Q: How does a nanobody grip a surface where acidic side chains, which favor water, sit beside oily methionines and phenylalanines? The target is a bacterial WbqC family protein.

Target sequence: MKRIACHQPNFFPHLGFFRKLLMADVFVILDDVQFSRRSYTQRTLIKIQHTGKWLTVPVIKKGKYYQKIADVRIDNTRHWKKDHLMTFYYHYRAADYFDEIYPLLKDVYSEDFEFLMDFNMKGIRMIMSYLGIDKEFILSSELGIDKKGSEKILGIVKSLGGSVYVSGRGGSAYLVEEDFEREGIRIEFYPYPEPYPQLGFGFIKGLSIVDALFNIGMDTRRLIEP

Starting nanobody: EVQLVESGGGLVQAGDSLRLSCTASGRTSNVRNTAWFRQAPGKEREFVSVIRWLVGSIDYADSVRGRFSISADSAKNTVYLQMNSLKPEDTAVYYCAVSSGLLGGLYSLPEKYEHWGQGTQVTVSS

Predicted structure:
């Protein structure tokens, strides 16, 4: 009936993020959960020939291992924006939609950002705009759910009056399905989108959506449709 | 710091439309909320409308909902307030303001906004 989805505000997320976004009636950005170093919030995969390469936003550690995603600051003493744009240029300049997509990426990088989440959300919203996705987000911090893991997700769904939680396959590893069932909330899992043409050899799952954007442009919308 | 300049105010008759502009310059990358407020003579500043950039949501005061619409042109760093079906009670100085906070439901509170424009006068005659 009412579909709720949640996700961390990831750096140029994979296709599954956007499929989840389209399936949900209400999409919640998990800004008040713990930041994990080397997670998809800080880095994303792009393709080099037949293998993946991590593209990483450098962050300030502050000597703390436990900070909320919303509090993570970018280490702007590093020339990370220039390095990222050079990497996109060299590895994707042969892609059919390079001339269409590369300027959009340059625009995302053209601003200075203090916080990782703000940069990530600009990237997400640029992709949404390109694909014609018009959706408002709710921040989990605005809901006041003082719980973790599966209990936090359940609390969010309940607070929003949801009857369905939309999850990627990875959710089966941490969601306590019995608790959702007790509350009359169904968990709906979705498959990863179908393969699409990539540069180089073979097909690599889990790359940043920007790989699909470079290779098939607007047709990426078709891949993420539920 | 961010600088805000409002424009587009004037004298109009009841029922007319008017479009206000708020152009931002300087450091705009930390702006998470852009709002319009108004202040009639002898009254406190009153919330009119907001764009919450991070989450992509828009809200309006009940007194203007359905008559006013807020929009943006990111290429020009400009936020607009389209005011239709104007009434004499809409007469006020209109201000744009920005905030870098995660205001939640507190986006209608003037004290949550760090930077303000100088304001533009809107006068609606009967």
């Amino acid at each position: 009936m009412k579909r709720i989805a949640c996700h961390q505000p990831n750096f140029f997320p994979h296709l599954g993020f956007f499929r989840k976004l389209l399936m949900a009636d209400v999409f919640v950005i998990l800004d008040d959960v713990q930041f994990s170093r080397r997670s998809y919030t800080q880095r994303t995969l792009i393709k080099i020939q037949h293998t993946g390469k991590w593209l990483t936003v450098p962050v300030i550690k502050k000597g703390k291992y436990y900070q909320k995603i919303a509090d993570v600051r970018i280490d702007n003493t590093r020339h990370w924006k220039k390095d990222h744009l050079m990497t996109f240029y060299y590895h994707y300049r042969a892609a059919d939609y390079f001339d269409e997509i590369y300027p959009l990426l340059k625009d995302v990088y053209s601003e200075d950002f203090e916080f990782l989440m703000d940069f990530n959300m600009k990237g997400i919203r640029m992709i949404m705009s390109y694909l014609g996705i018009d959706k408002e987000f709710i921040l989990s911090s605005e809901l006041g759910i003082d719980k973790k893991g599966s209990e936090k997700i359940l609390g969010i769904v309940k607070s929003l009056g949801g009857s369905v939680y939309v999850s990627g396959r990875g959710g089966s590893a941490y969601l306590v399905e019995e608790d959702f069932e007790r509350e009359g909330i169904r968990i709906e899992f979705y498959p990863y989108p179908e393969p699409y043409p990539q540069l180089g050899f073979g097909f690599i799952k889990g790359l940043s959506i920007v790989d699909a954007l470079f290779n098939i442009g607007m047709d990426t919308r078709r891949l993420i449709e539920p | 710091e961010v600088q805000l300049v409002e424009s587009g105010g004037g004298l109009v008759q009841a029922g007319d439309s008017l479009r206000l502009s708020c152009t931002a310059s300087g450091r705009t990358s930390n702006v998470r909320n852009t709002a319009w407020f108004r202040q009639a003579p002898g009254k406190e500043r009153e919330f009119v409308s907001v764009i919450r950039w991070l989450v992509g949501s828009i809200d309006y005061a009940d007194s203007v909902r359905g008559r006013f619409s807020i929009s943006a042109d990111s290429a020009k760093n400009t936020v607009y307030l389209q005011m239709n079906s104007l009434k004499p009670e809409d007469t006020a100085v209109y201000y744009c303001a920005v905030s870098s906070g995660l205001l939640g439901g507190l986006y209608s509170l003037p004290e949550k906004y760090e930077h303000w424009g100088q304001g533009t006068q809107v006068t609606v005659s009967s």

A: It has to complement the charges while covering the nonpolar surface. Every structure and every effect on binding discussed here is computed, not measured. Each round is compared with the baseline, the best design so far.

Q: The binder's Leu54, in CDR2, rests against target Asp118 and Met121. What does L54H do?

A: The modelled interaction gets much weaker, and the swap is dropped. No reliable pose emerges, but a polar ring probably suits the methionine surface less than an aliphatic chain does.

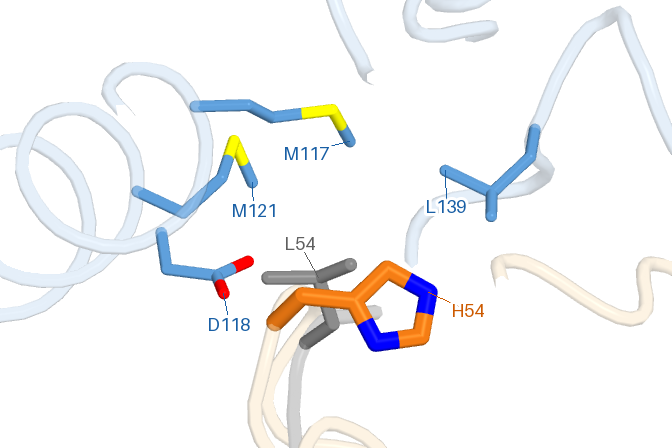
L54H, with the old side chain gray, the new one orange, and target Met117, Asp118, Met121 and Leu139 blue. Throughout, dashed lines are the polar contacts of just the one model drawn; the text counts only contacts that most of the models share.

Q: And S57E, where the binder's serine touches target Glu136?

A: That variant is predicted to bind far more weakly, so serine stays. Its placement is uncertain, though repulsion between the glutamates is a plausible cause.

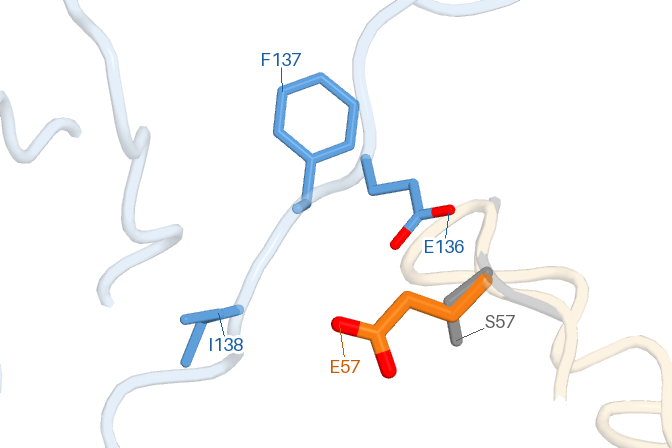
S57E overlaid on the earlier pose, near target Glu136, Phe137 and Ile138.

Q: Binder Val55 contacts target Phe137 and Leu139, with a backbone hydrogen bond to the former. Gly105, in CDR3, has no steady partner. What about V55L/G105Q?

A: It is predicted to bind much more tightly and becomes the baseline. Leu55 keeps only target Leu139, and Gln105 makes no lasting contact. Binder Arg27 gains a salt bridge to target Glu114, while nearing the target's like-charged Arg73. Binder Ser29 trades a hydrogen bond to target Asp112 for contact with Phe113, and binder Ser57 leaves target Glu136. The loops may settle differently, but neither swap can be credited alone.

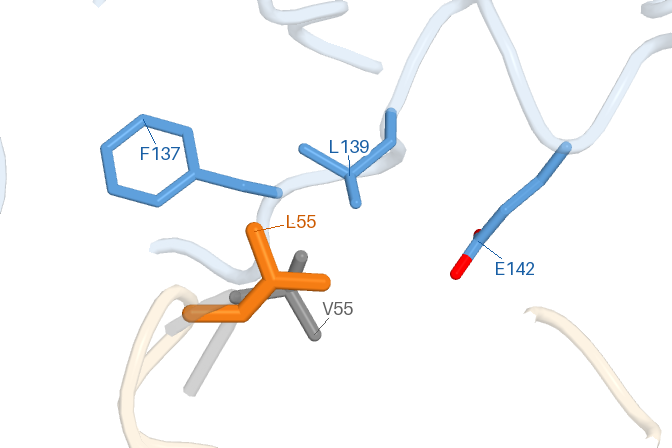
V55L beside target Phe137, Leu139 and Glu142.

Q: Binder Leu54 now meets target Met117, Asp118, Met121 and Leu139, its backbone hydrogen-bonded to Arg125. With binder Leu55 also on Leu139, how does L54I/L55I fare?

A: The pair is predicted to be beneficial and is carried forward. Ile54 gives up only target Leu139, while Ile55 touches both that residue and Phe137. Branching nearer the backbone may fit this patch better at either position.

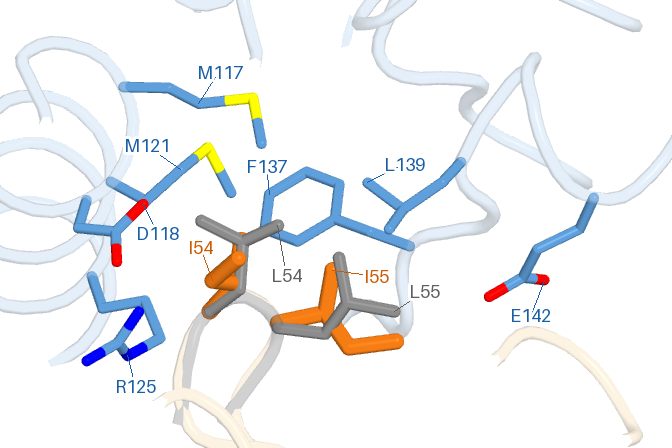
L54I/L55I among target Met117, Met121, Phe137 and Leu139.

Q: What of N30K/Y107W? Binder Asn30 lies against target Glu114, and binder Tyr107 has no regular contact.

A: This is expected to be a weaker binder and is set aside. Lys30 still touches Glu114, without a salt bridge, and Trp107 finds no partner. Binder Ser29 loses packing and a hydrogen bond with that glutamate, so the lysine may disturb its neighbor, though the tryptophan could also matter.

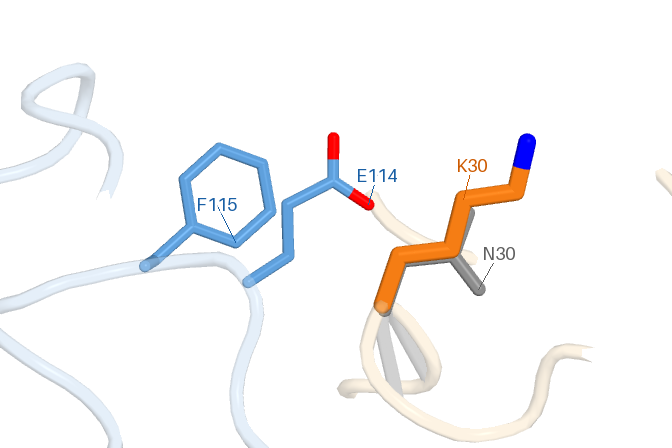
N30K near target Glu114 and Phe115.

Q: Binder Ser29 nestles against target Asp112, Phe113 and Glu114, hydrogen-bonding to the glutamate through backbone and side chain. Binder Asn30 touches it too. What happens with S29N/N30K?

A: The modelled interaction gets far weaker, and the baseline stands. There is no trustworthy pose to inspect, but asparagine may be too large for the serine's niche.

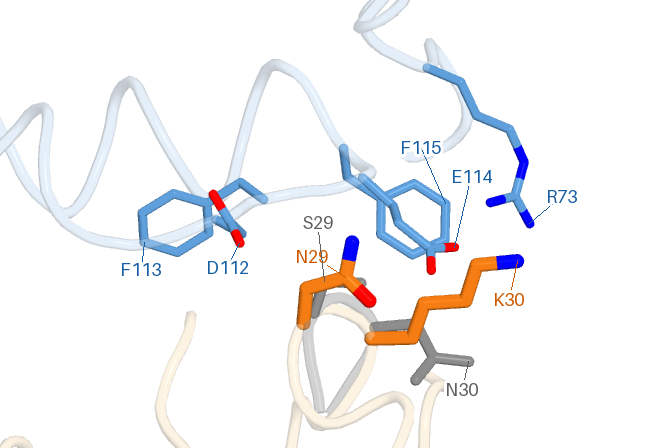
S29N/N30K overlaid on the earlier pose, by target Asp112, Phe113 and Glu114.

Q: S29T/R52V changes that same serine and binder Arg52, which forms a salt bridge with target Glu142. What is the result?

A: It is predicted to be strongly deleterious and is discarded. Thr29 keeps the packing and backbone bond but lacks the side-chain hydrogen bond, and Val52 has no stable contact. Losing the salt bridge, the hydrogen bond or both probably explains it.

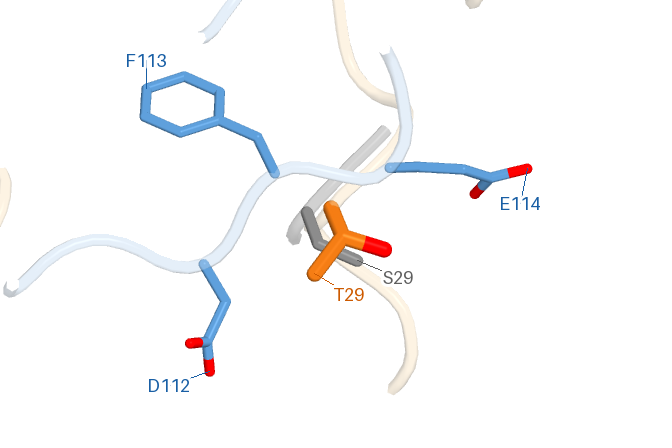
S29T against target Asp112, Phe113 and Glu114.

Q: Binder Arg32 forms a salt bridge with target Asp118, leans on Phe115 and hydrogen-bonds to the Ala70 backbone. What if it changes along with Glu142's partner, in R32K/R52Y?

A: A much weaker binder is expected, so both arginines stay. The complex cannot be placed with confidence. Lysine may not reproduce arginine's spread of hydrogen bonds, and tyrosine offers no positive charge.

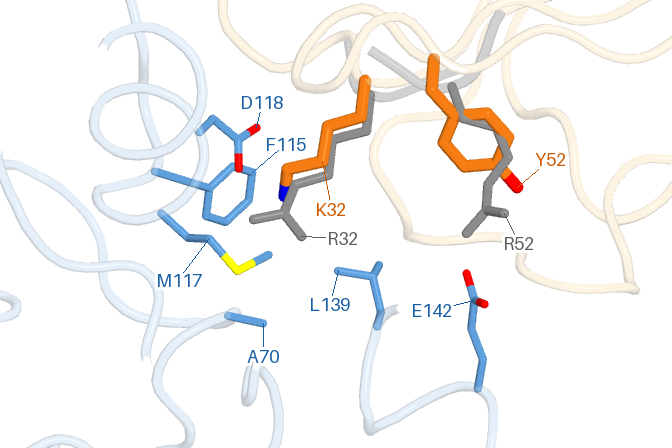
R32K/R52Y overlaid on the earlier pose, with target Ala70, Phe115, Asp118 and Glu142.

Q: How about I54V alone, where the binder's isoleucine covers target Met117, Asp118 and Met121?

A: The modelled interaction gets stronger, making this the baseline. Val54 retains those contacts and the backbone bond to target Arg125. Leu102, in CDR3, now reaches target Asp31, Met117 and Leu139, so the smaller side chain may let that loop approach.

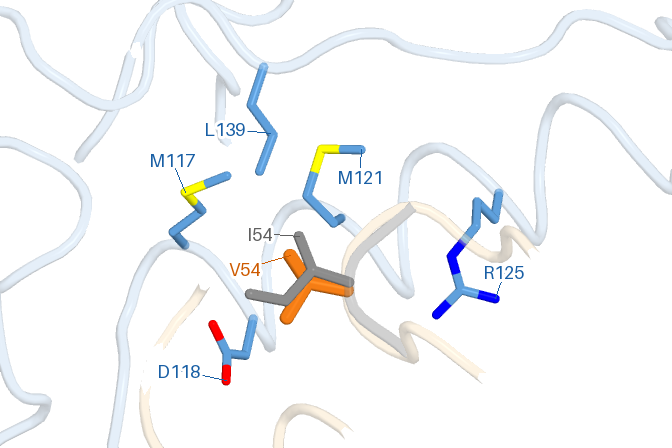
I54V with target Met117, Asp118, Met121 and Arg125.

Q: Binder Trp53 bonds to target Arg125 through its backbone. What does W53Y do?

A: The variant is predicted to bind more weakly, and tryptophan stays. The backbone bond survives, but packing is lost between binder Ser29 and target Glu114, and between binder Leu102 and target Leu139. The larger ring may support the binder's own loops.

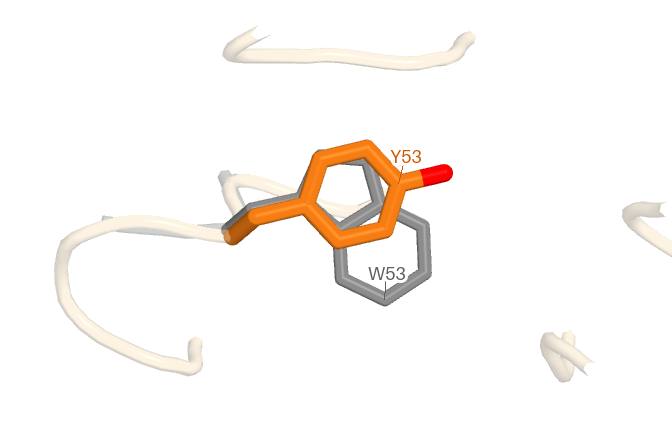
W53Y, with no target residue close enough to be drawn.

Q: And S29Y/L102V? The binder's serine sits on target Asp112 through Glu114, and its leucine on target Asp31, Met117 and Leu139.

A: This round is predicted to be highly deleterious, and neither swap is kept. No dependable pose results. Tyrosine could crowd the serine's site, while valine could fall short of the leucine's partners.

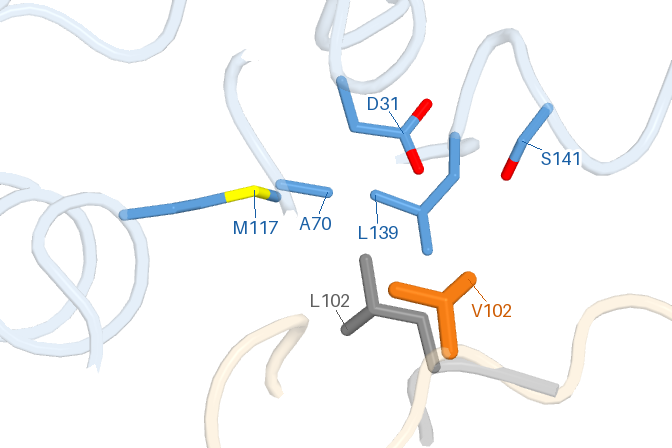
L102V overlaid on the earlier pose, near target Asp31, Met117 and Leu139.

Q: R52K/L102Y replaces that leucine and the arginine paired with target Glu142. How does it compare?

A: It is expected to be a far weaker binder, leaving the baseline in place. Lys52 preserves the salt bridge, but Tyr102 touches target Ala70 instead of the leucine's partners, and binder Ser29 loosens its hold on target Glu114. A poorly fitting ring is plausible, although the lysine may contribute.

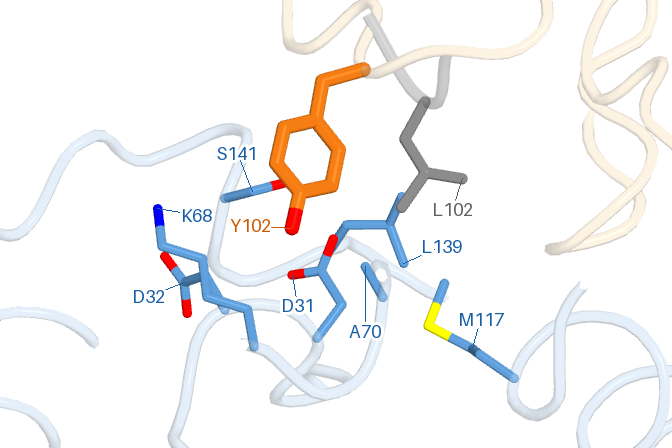
L102Y among target Asp31, Ala70, Met117 and Leu139.

Q: Binder Ile55 lies on target Phe137 and Leu139, while binder Ser100 only grazes target Phe115. What follows from I55Q/S100G?

A: The modelled interaction gets much weaker, and both swaps are dropped. Gln55 keeps target Leu139 and hydrogen-bonds to Glu142 and the Phe137 backbone, while Gly100 has no steady contact. However, binder Val54 loses target Met117 and Asp118, and binder Ser29 loses a bond to target Glu114. The new polar bonds apparently cannot repay those losses.

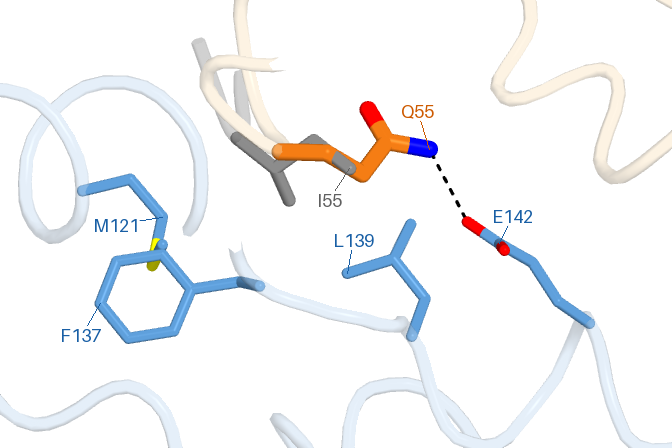
I55Q beside target Phe137, Leu139 and Glu142.

Q: What about R32M/V54E? Both binder residues touch target Asp118, the arginine through its salt bridge and the valine alongside the methionines.

A: This design is predicted to bind far more weakly and is not adopted. Its pose is unresolved, but it removes the aspartate's positive partner and probably puts a repelling charge on a largely oily patch.

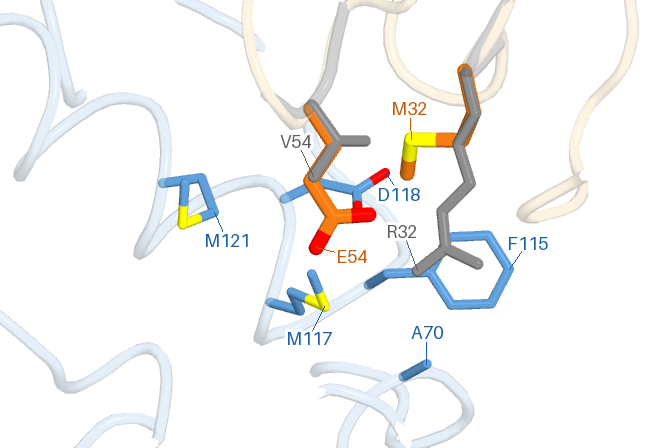
R32M/V54E overlaid on the earlier pose, with target Phe115, Met117, Asp118 and Met121.

Q: I55T/G104R alters the binder isoleucine on target Phe137 and Leu139, and a glycine that just brushes target Glu142. What is predicted?

A: The pair is predicted to be strongly deleterious, so the baseline holds. With no convincing pose, contacts cannot explain it. Threonine may weaken nonpolar packing, or CDR3 may need glycine's flexibility.

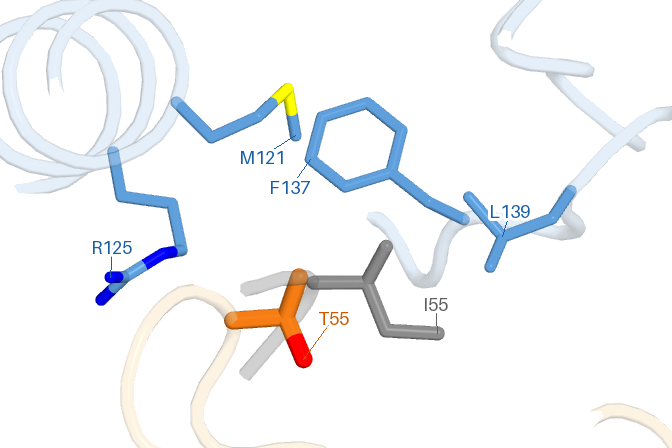
I55T overlaid on the earlier pose, near target Met121, Phe137 and Leu139.

Q: Which design comes out best overall?

A: The one carrying L54V/V55I/G105Q, which is expected to be a much stronger binder than the start.

Its sequence: EVQLVESGGGLVQAGDSLRLSCTASGRTSNVRNTAWFRQAPGKEREFVSVIRWVIGSIDYADSVRGRFSISADSAKNTVYLQMNSLKPEDTAVYYCAVSSGLLGQLYSLPEKYEHWGQGTQVTVSS

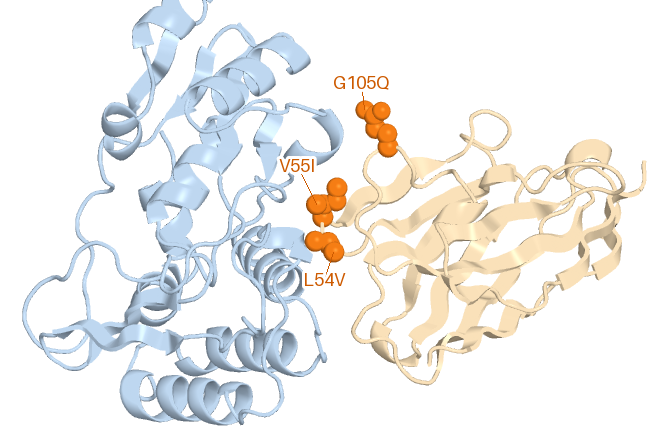
The final complex, with the target pale blue, the binder pale orange and the changed side chains as orange spheres.

Q: What does this target want from a binder?

A: The predictions favor aliphatic side chains over the target's Met117, Met121, Phe137 and Leu139, supplied by binder Val54, Ile55 and Leu102, with Trp53 as possible support. Around them, they favor binder Arg27, Arg32 and Arg52 facing target Glu114, Asp118 and Glu142 respectively, and a small binder Ser29 hydrogen-bonded to target Glu114. They disfavor polar or charged residues at binder positions 54 and 55, an acid at 57, extra bulk at 29, and replacing Arg32, Arg52 or Leu102, although many of these preferences rest on paired swaps.